Scientist: How does a nanobody grip a site where greasy side chains lie among charged residues and backbone groups that need hydrogen-bond partners? That is the problem posed by our target, a type III effector.

The target sequence is: MGLTQEEYLEELRSGARMRFEDLIELIDDDYDYTPASFTNGETENSVDENQGSAKLFCFAAIHQLTQLETLHCFGQYYQDVLSSPKSDSHANIRNFMTYGWEGLKFDSPVLSRK

The starting nanobody is: QVQLVESVGGLVQPGDSLRLSCAASGPSFDTLNLAWFRQVPGKEREFVSHITTDGSTNYADSVEGRFTISRDSAKRTVYLQMNTLAPEDTAAYYCAAQPGIFRGSGPPSDYYSWGQGTLVTVSS

In silico complex, binder last:
Amino acid sequence: MGLTQEEYLEELRSGARMRFEDLIELIDDDYDYTPASFTNGETENSVDENQGSAKLFCFAAIHQLTQLETLHCFGQYYQDVLSSPKSDSHANIRNFMTYGWEGLKFDSPVLSRK
Amino acid sequence: QVQLVESVGGLVQPGDSLRLSCAASGPSFDTLNLAWFRQVPGKEREFVSHITTDGSTNYADSVEGRFTISRDSAKRTVYLQMNTLAPEDTAAYYCAAQPGIFRGSGPPSDYYSWGQGTLVTVSS
Repeated sequence: MGLTQEEYLEELRSGARMRFEDLIELIDDDYDYTPASFTNGETENSVDENQGSAKLFCFAAIHQLTQLETLHCFGQYYQDVLSSPKSDSHANIRNFMTYGWEGLKFDSPVLSRK
Repeated sequence: QVQLVESVGGLVQPGDSLRLSCAASGPSFDTLNLAWFRQVPGKEREFVSHITTDGSTNYADSVEGRFTISRDSAKRTVYLQMNTLAPEDTAAYYCAAQPGIFRGSGPPSDYYSWGQGTLVTVSS
């Protein structure tokens, strides 16, 4: 059994290093997932694209995480972005760093409470 | 987590008006879409009205023209003005919140904070 939602959020807010996969496992345990398209800054994501990011952003919005807390939820992928500032990889992370919550819109919720 | 508390409802006569309010405490009010739902015992919660972060509104067909949703950022409160009440409006009324990043109102499962509910009774 993985971390509970409260345990995950407690570790995140303490500044612990998070793993993307731990969050996805938690989300999949606690929520029903429905693919949705979304806009993130200058990127457009179809229902077939970047749905791990979709889950993460939806979870972070539900829990009203800050921009920085949300970036930490990406775990190792956020660290990759920080170490490659001139790369165009991980477009959703890079756009969220630039545009924050104001640049993010979903056509429908990706997560629903079980 | 935002906490939502509805005002006291009431017992009214057909044709009367009643205004419900719902106060939000906790994290930012301005980043939330807000909604009213209602429920008659034995039935599913029914959508009533929805207001986005930028003030766009949406209403169920059964209440459009009679009910008005509004929000006050300074008071961190959402309101439901209910005019021309009829016996079929009798229900427990709930305010609810969802993240403002969602464009649509959606079913109850799309809302992650709920008030305790308040009873509105329209006598016959």

Colleague: Every structure and outcome here is predicted, and none is measured. Numbering runs sequentially along each chain, with no antibody scheme. The binder's CDR3 loop lies along the target strand containing Phe106 and reaches the helix bearing Ala61 and Ile62, while CDR1 meets target Gln64. Each mutant is compared with the baseline, the best design so far.

Scientist: What does Thr31Met do? That CDR1 threonine only grazes target Gln64.

Colleague: It ranks about level, so the baseline stays. Methionine reaches target Trp101, but that nonpolar contact apparently adds little.

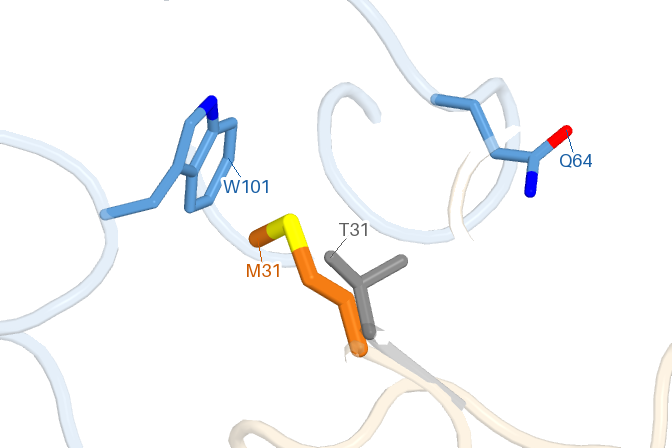
Thr31Met beside target Gln64 and Trp101, with the old side chain gray, the new one orange and target residues blue. In every panel, a dashed line is a polar contact in that particular model; only those that persist from model to model count as bonds in the text.

Scientist: And Pro27Val+Phe102Tyr+Arg103Glu? Pro27 touches target Gln64, and Phe102 sits against target Cys58, Phe106 and Pro109. Arg103 pairs backbones with target Phe106 and forms a salt bridge to Asp107.

Colleague: A large predicted loss, and the model cannot place the binder reliably. Glutamate may repel target Asp107, or the tyrosine hydroxyl may suit its nonpolar surroundings poorly, but the effects cannot be separated.

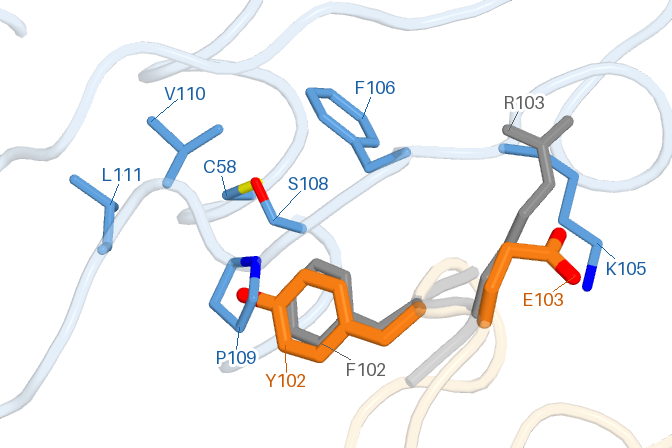
Phe102Tyr+Arg103Glu near target Cys58, Lys105, Phe106 and Pro109.

Scientist: In CDR3, Asp110 touches target Pro109 and hydrogen-bonds to target Ser112. How does Asp110Trp fare?

Colleague: It outperforms the baseline in silico and replaces it. Tryptophan rests against target Ser108 and Pro109. The hydrogen bond goes, as does binder Tyr112's contact with target Arg113, so covering this loop with a broad ring seems worth more than both.

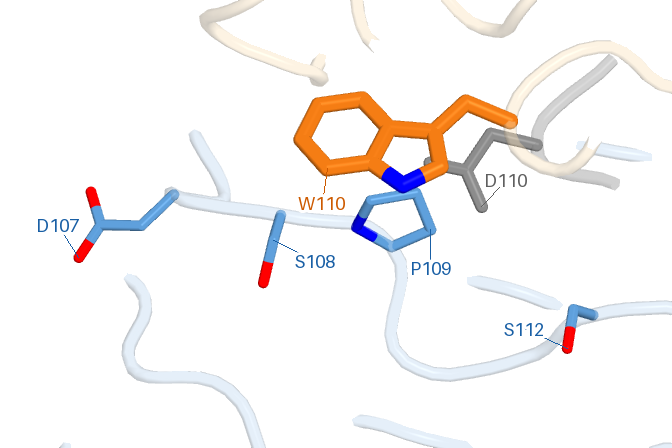
Asp110Trp with target Asp107, Ser108, Pro109 and Ser112.

Scientist: What about Thr52Ser+Arg103Leu? Thr52, in CDR2, has no lasting target contact. Arg103 now touches target Lys105 and hydrogen-bonds to Thr39, besides its links to target Phe106 and Asp107.

Colleague: The pair ranks higher, and both are carried forward. Ser52 makes no steady contact either. Leu103 keeps the backbone bond and lies against target Lys105 and Phe106, although binder Gly100 loses its bond to that lysine. Nonpolar packing plausibly outweighs the lost salt bridge, but neither substitution is tested alone.

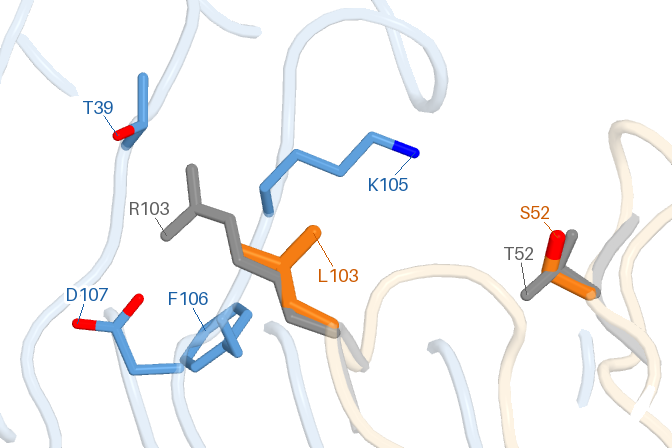
Thr52Ser+Arg103Leu, shown with target Thr39, Lys105, Phe106 and Asp107.

Scientist: Gly104Ala+Ser105Tyr+Pro107Arg changes three CDR3 residues, none in steady contact with the target. What happens?

Colleague: A predicted gain, and all three join the baseline. Ala104 forms a backbone-to-backbone hydrogen bond with target Asp107 and touches Ser108, while binder Tyr105 and Arg107 find no regular partner. Binder Gly100 regains its bond to target Lys105, though Leu103 loses contact with that lysine and binder Tyr112 loses its packing against target Leu111. Alanine may steady the loop for backbone pairing, but the credit belongs to the trio.

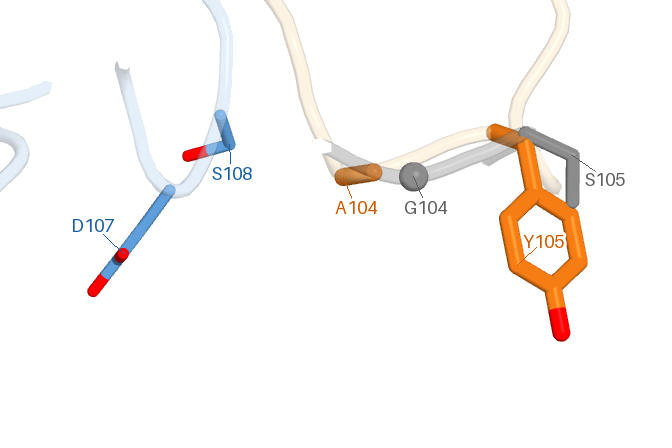
Gly104Ala+Ser105Tyr beside target Asp107 and Ser108.

Scientist: Binder Ile101 nestles among target Ala61, Trp101, Leu104 and Phe106, and pairs backbones with that phenylalanine. What comes of Ile101Glu?

Colleague: The mutant is far less likely to bind, by the model. Glutamate keeps the backbone bond and still touches target Trp101 and Leu104, but its packing against Ala61 and Phe106 is gone. Putting a charge in this hydrophobic patch probably costs more than the contacts gained elsewhere repay.

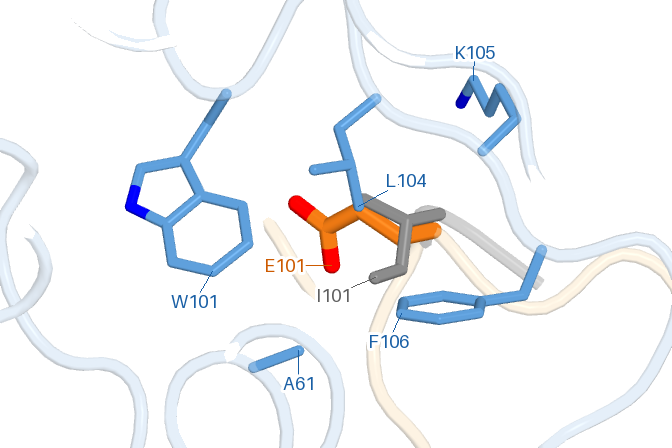
Ile101Glu among target Ala61, Trp101, Leu104 and Phe106.

Scientist: And Ile101Trp+Tyr112Trp? The isoleucine fills that same patch, while binder Tyr112 leans on target Ile62 and hydrogen-bonds to the backbone of target Leu111.

Colleague: It ranks far lower, with no dependable binding arrangement. Tryptophan may be too bulky for the isoleucine's place, and it lacks the tyrosine hydroxyl. Either substitution could be responsible.

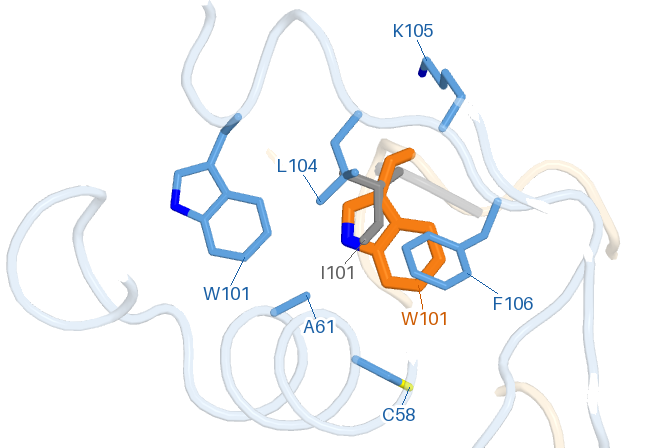
Ile101Trp laid onto the earlier design's pose, with target Cys58, Ala61, Trp101, Leu104 and Phe106.

Scientist: Back in CDR1, Leu32 just brushes target Gln64. What does Leu32Asn do?

Colleague: The prediction hardly moves, and leucine stays. Asparagine brushes the same glutamine, which suggests the position is too peripheral for this change in polarity to matter.

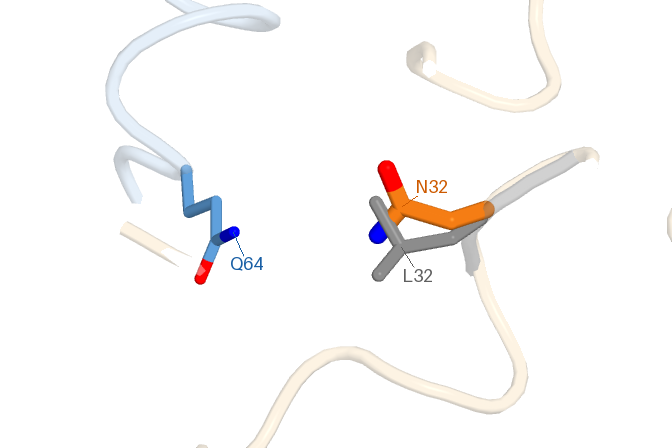
Leu32Asn next to target Gln64.

Scientist: How about Ala104Asp? The alanine bonds to the backbone of target Asp107 and touches Ser108.

Colleague: It underperforms in silico, so alanine remains. Aspartate preserves both contacts and also presses against target Asp107. Two negative charges brought together are the likely trouble.

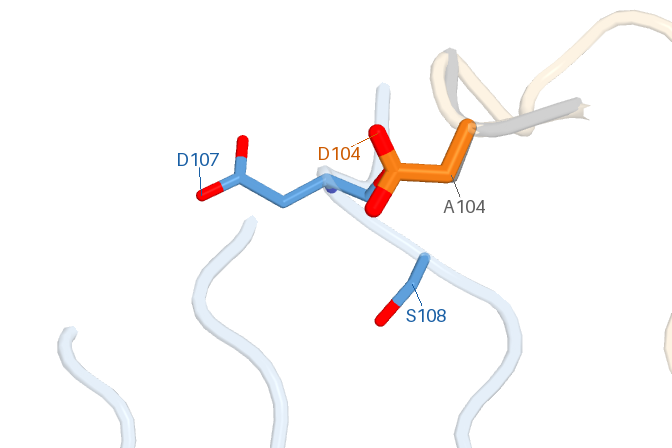
Ala104Asp with target Asp107 and Ser108.

Scientist: Consider Pro99Ser+Phe102Tyr+Leu103Ser. Pro99 lies against target Ala61 and Ile62, Phe102 against target Cys58, Phe106 and Pro109, and Leu103 against target Phe106 and Asp107.

Colleague: The predicted loss is large, and no trustworthy complex emerges. The serines presumably remove useful nonpolar surface. Phe102Tyr also appears in the earlier mutant with Arg103Glu, which makes it suspect without isolating it.

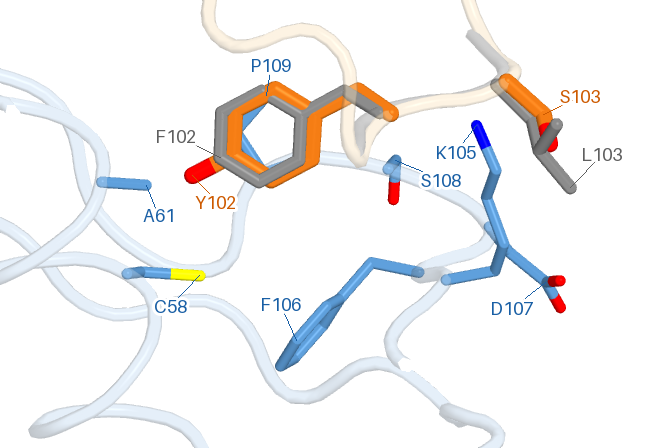
Phe102Tyr+Leu103Ser near target Cys58, Phe106, Asp107 and Pro109.

Scientist: What of Leu103Tyr alone? Besides touching target Phe106 and Asp107, the leucine has its backbone bond to Phe106.

Colleague: It roughly ties with the baseline, which keeps leucine. Tyrosine holds the backbone bond and lies along target Lys105 and Asp107. The position seems to accept large uncharged side chains of different shapes.

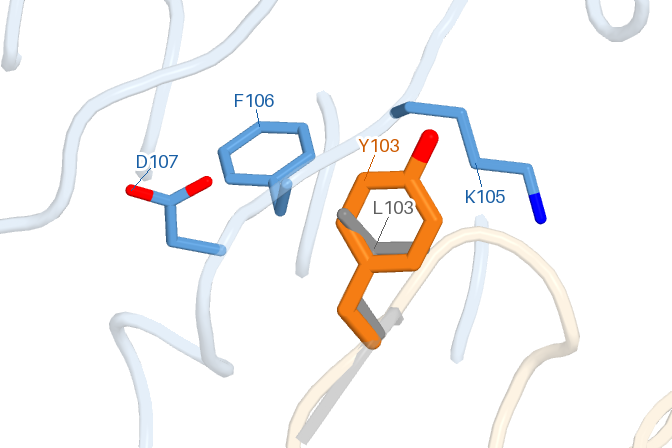
Leu103Tyr alongside target Lys105, Phe106 and Asp107.

Scientist: Tyr112Phe removes a hydroxyl from the binder residue that meets target Ile62 and bonds to the Leu111 backbone. How does it rank?

Colleague: Far lower. Phenylalanine touches target Tyr31, Ile62, Ser112 and Arg113, and binder Ser109 gains a backbone bond with target Arg113, but the bond to Leu111 is gone. The hydroxyl appears to be an anchor that the added contacts cannot replace.

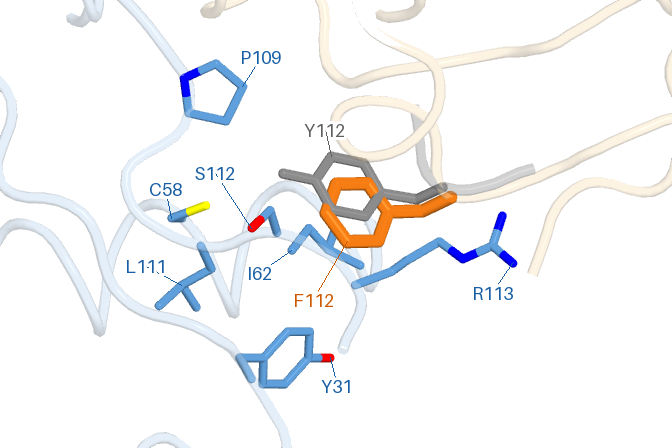
Tyr112Phe among target Tyr31, Ile62, Leu111, Ser112 and Arg113.

Scientist: And Tyr112Gln, starting from the same contacts with target Ile62 and Leu111?

Colleague: That is a large predicted loss too. Glutamine touches Ile62 but makes no bond to Leu111, and a new backbone bond from binder Pro27 to target Gln64 does not compensate. A polar group alone seems insufficient, perhaps because tyrosine's rigid ring supplies the reach and aim.

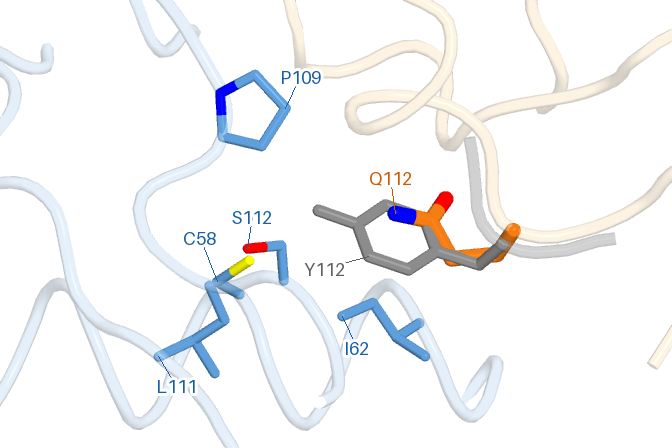
Tyr112Gln with target Cys58, Ile62, Pro109 and Leu111.

Scientist: Binder Gly100 hydrogen-bonds through its backbone to target Lys105. What follows from Gly100Tyr?

Colleague: No clear change in silico, so glycine stays. The bond survives and the ring reaches target Trp101. As with Thr31Met, extra contact with that tryptophan brings no evident benefit.

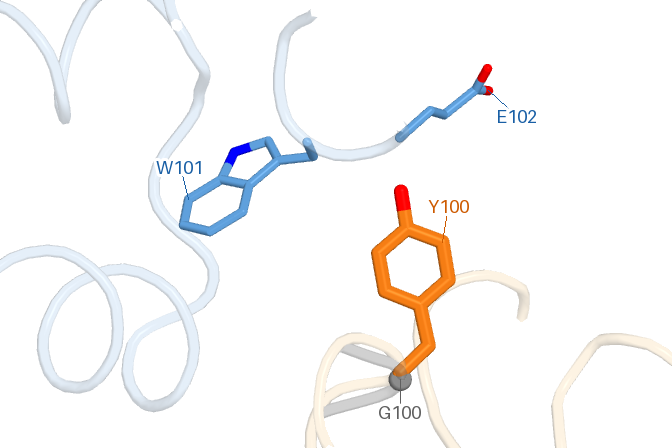
Gly100Tyr near target Trp101 and Glu102.

Scientist: What about Pro99Asp+Tyr112Ile? Both original residues touch target Ile62, with the proline also meeting target Ala61 and the tyrosine bonding to target Leu111.

Colleague: By the model, this mutant is much less likely to bind. Asp99 retains only Ala61, and Ile112 only Ile62. Binder Phe102 picks up target Ala61 and Ser108, while binder Ile101 loses Ala61. The missing bond to Leu111 fits the other tyrosine replacements, and a charge against the helix may add to the cost.

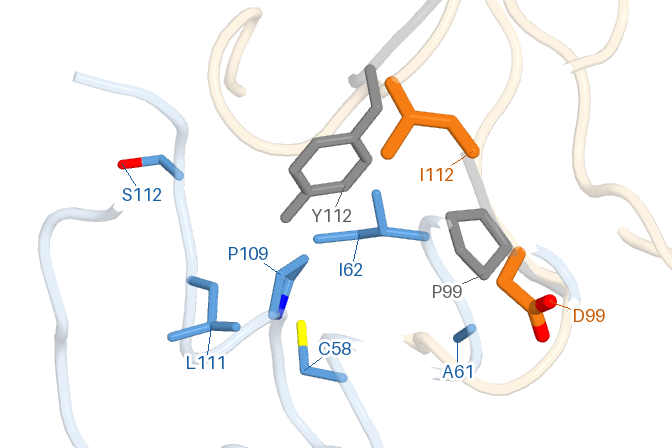
Pro99Asp+Tyr112Ile beside target Ala61, Ile62 and Leu111.

Scientist: And Thr31His+Ile101Ser+Tyr112Phe? In this baseline Thr31 hydrogen-bonds to target Gln64, Ile101 fills the hydrophobic patch, and Tyr112 links target Ile62 and Leu111.

Colleague: It underperforms heavily in silico. His31 has no stable contact, Ser101 keeps only its backbone bond, and Phe112 repeats its earlier contacts without the bond to Leu111. Binder Ala104 also loses its bond to target Asp107. Tyr112Phe is very costly alone, so the share of the other two is uncertain.

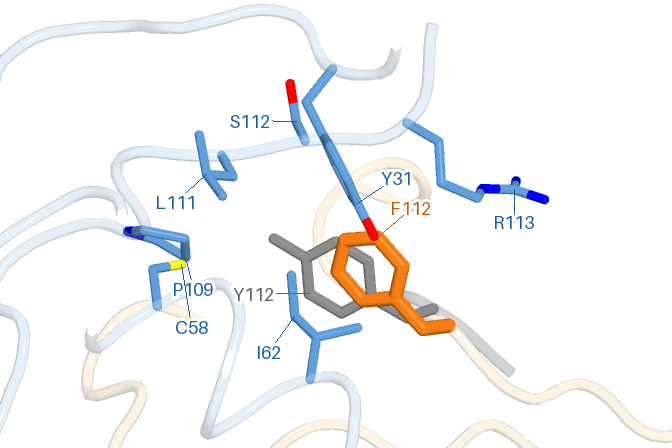
Tyr112Phe in this mutant, with target Tyr31, Ile62, Leu111, Ser112 and Arg113.

Scientist: Which design comes out best overall?

Colleague: The one carrying Thr52Ser+Arg103Leu+Gly104Ala+Ser105Tyr+Pro107Arg+Asp110Trp. It ranks far higher than the start, and its interface is predicted with confidence.

Its sequence is: QVQLVESVGGLVQPGDSLRLSCAASGPSFDTLNLAWFRQVPGKEREFVSHISTDGSTNYADSVEGRFTISRDSAKRTVYLQMNTLAPEDTAAYYCAAQPGIFLAYGRPSWYYSWGQGTLVTVSS

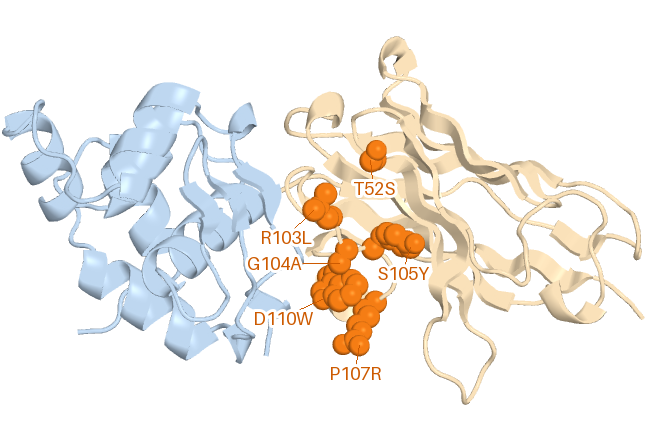
The whole final complex, with the target pale blue, the binder pale orange and side chains that differ from the start as orange spheres.

Scientist: So what does this target want from a binder?

Colleague: The predictions favor a CDR3 that pairs its backbone with target Phe106 and Asp107 and covers the neighboring surface with nonpolar side chains. On the binder, that means isoleucine at 101 for the hydrophobic patch, tryptophan at 110 over target Pro109, and tyrosine at 112 for its bond to the target backbone. A large uncharged residue, leucine or tyrosine, suits binder position 103, and small, neutral alanine suits 104. Binder Pro99 and Phe102 look worth keeping, though they are only changed alongside other residues.

The predictions disfavor acidic side chains in the hydrophobic patch or beside target Asp107, and every mutant that replaces binder Tyr112. Single substitutions at binder positions 31, 32 and 100 make little difference. Added contacts alone do not raise predicted binding, so the model favors preserving the nonpolar core and the tyrosine's hydrogen bond before reaching for more surface.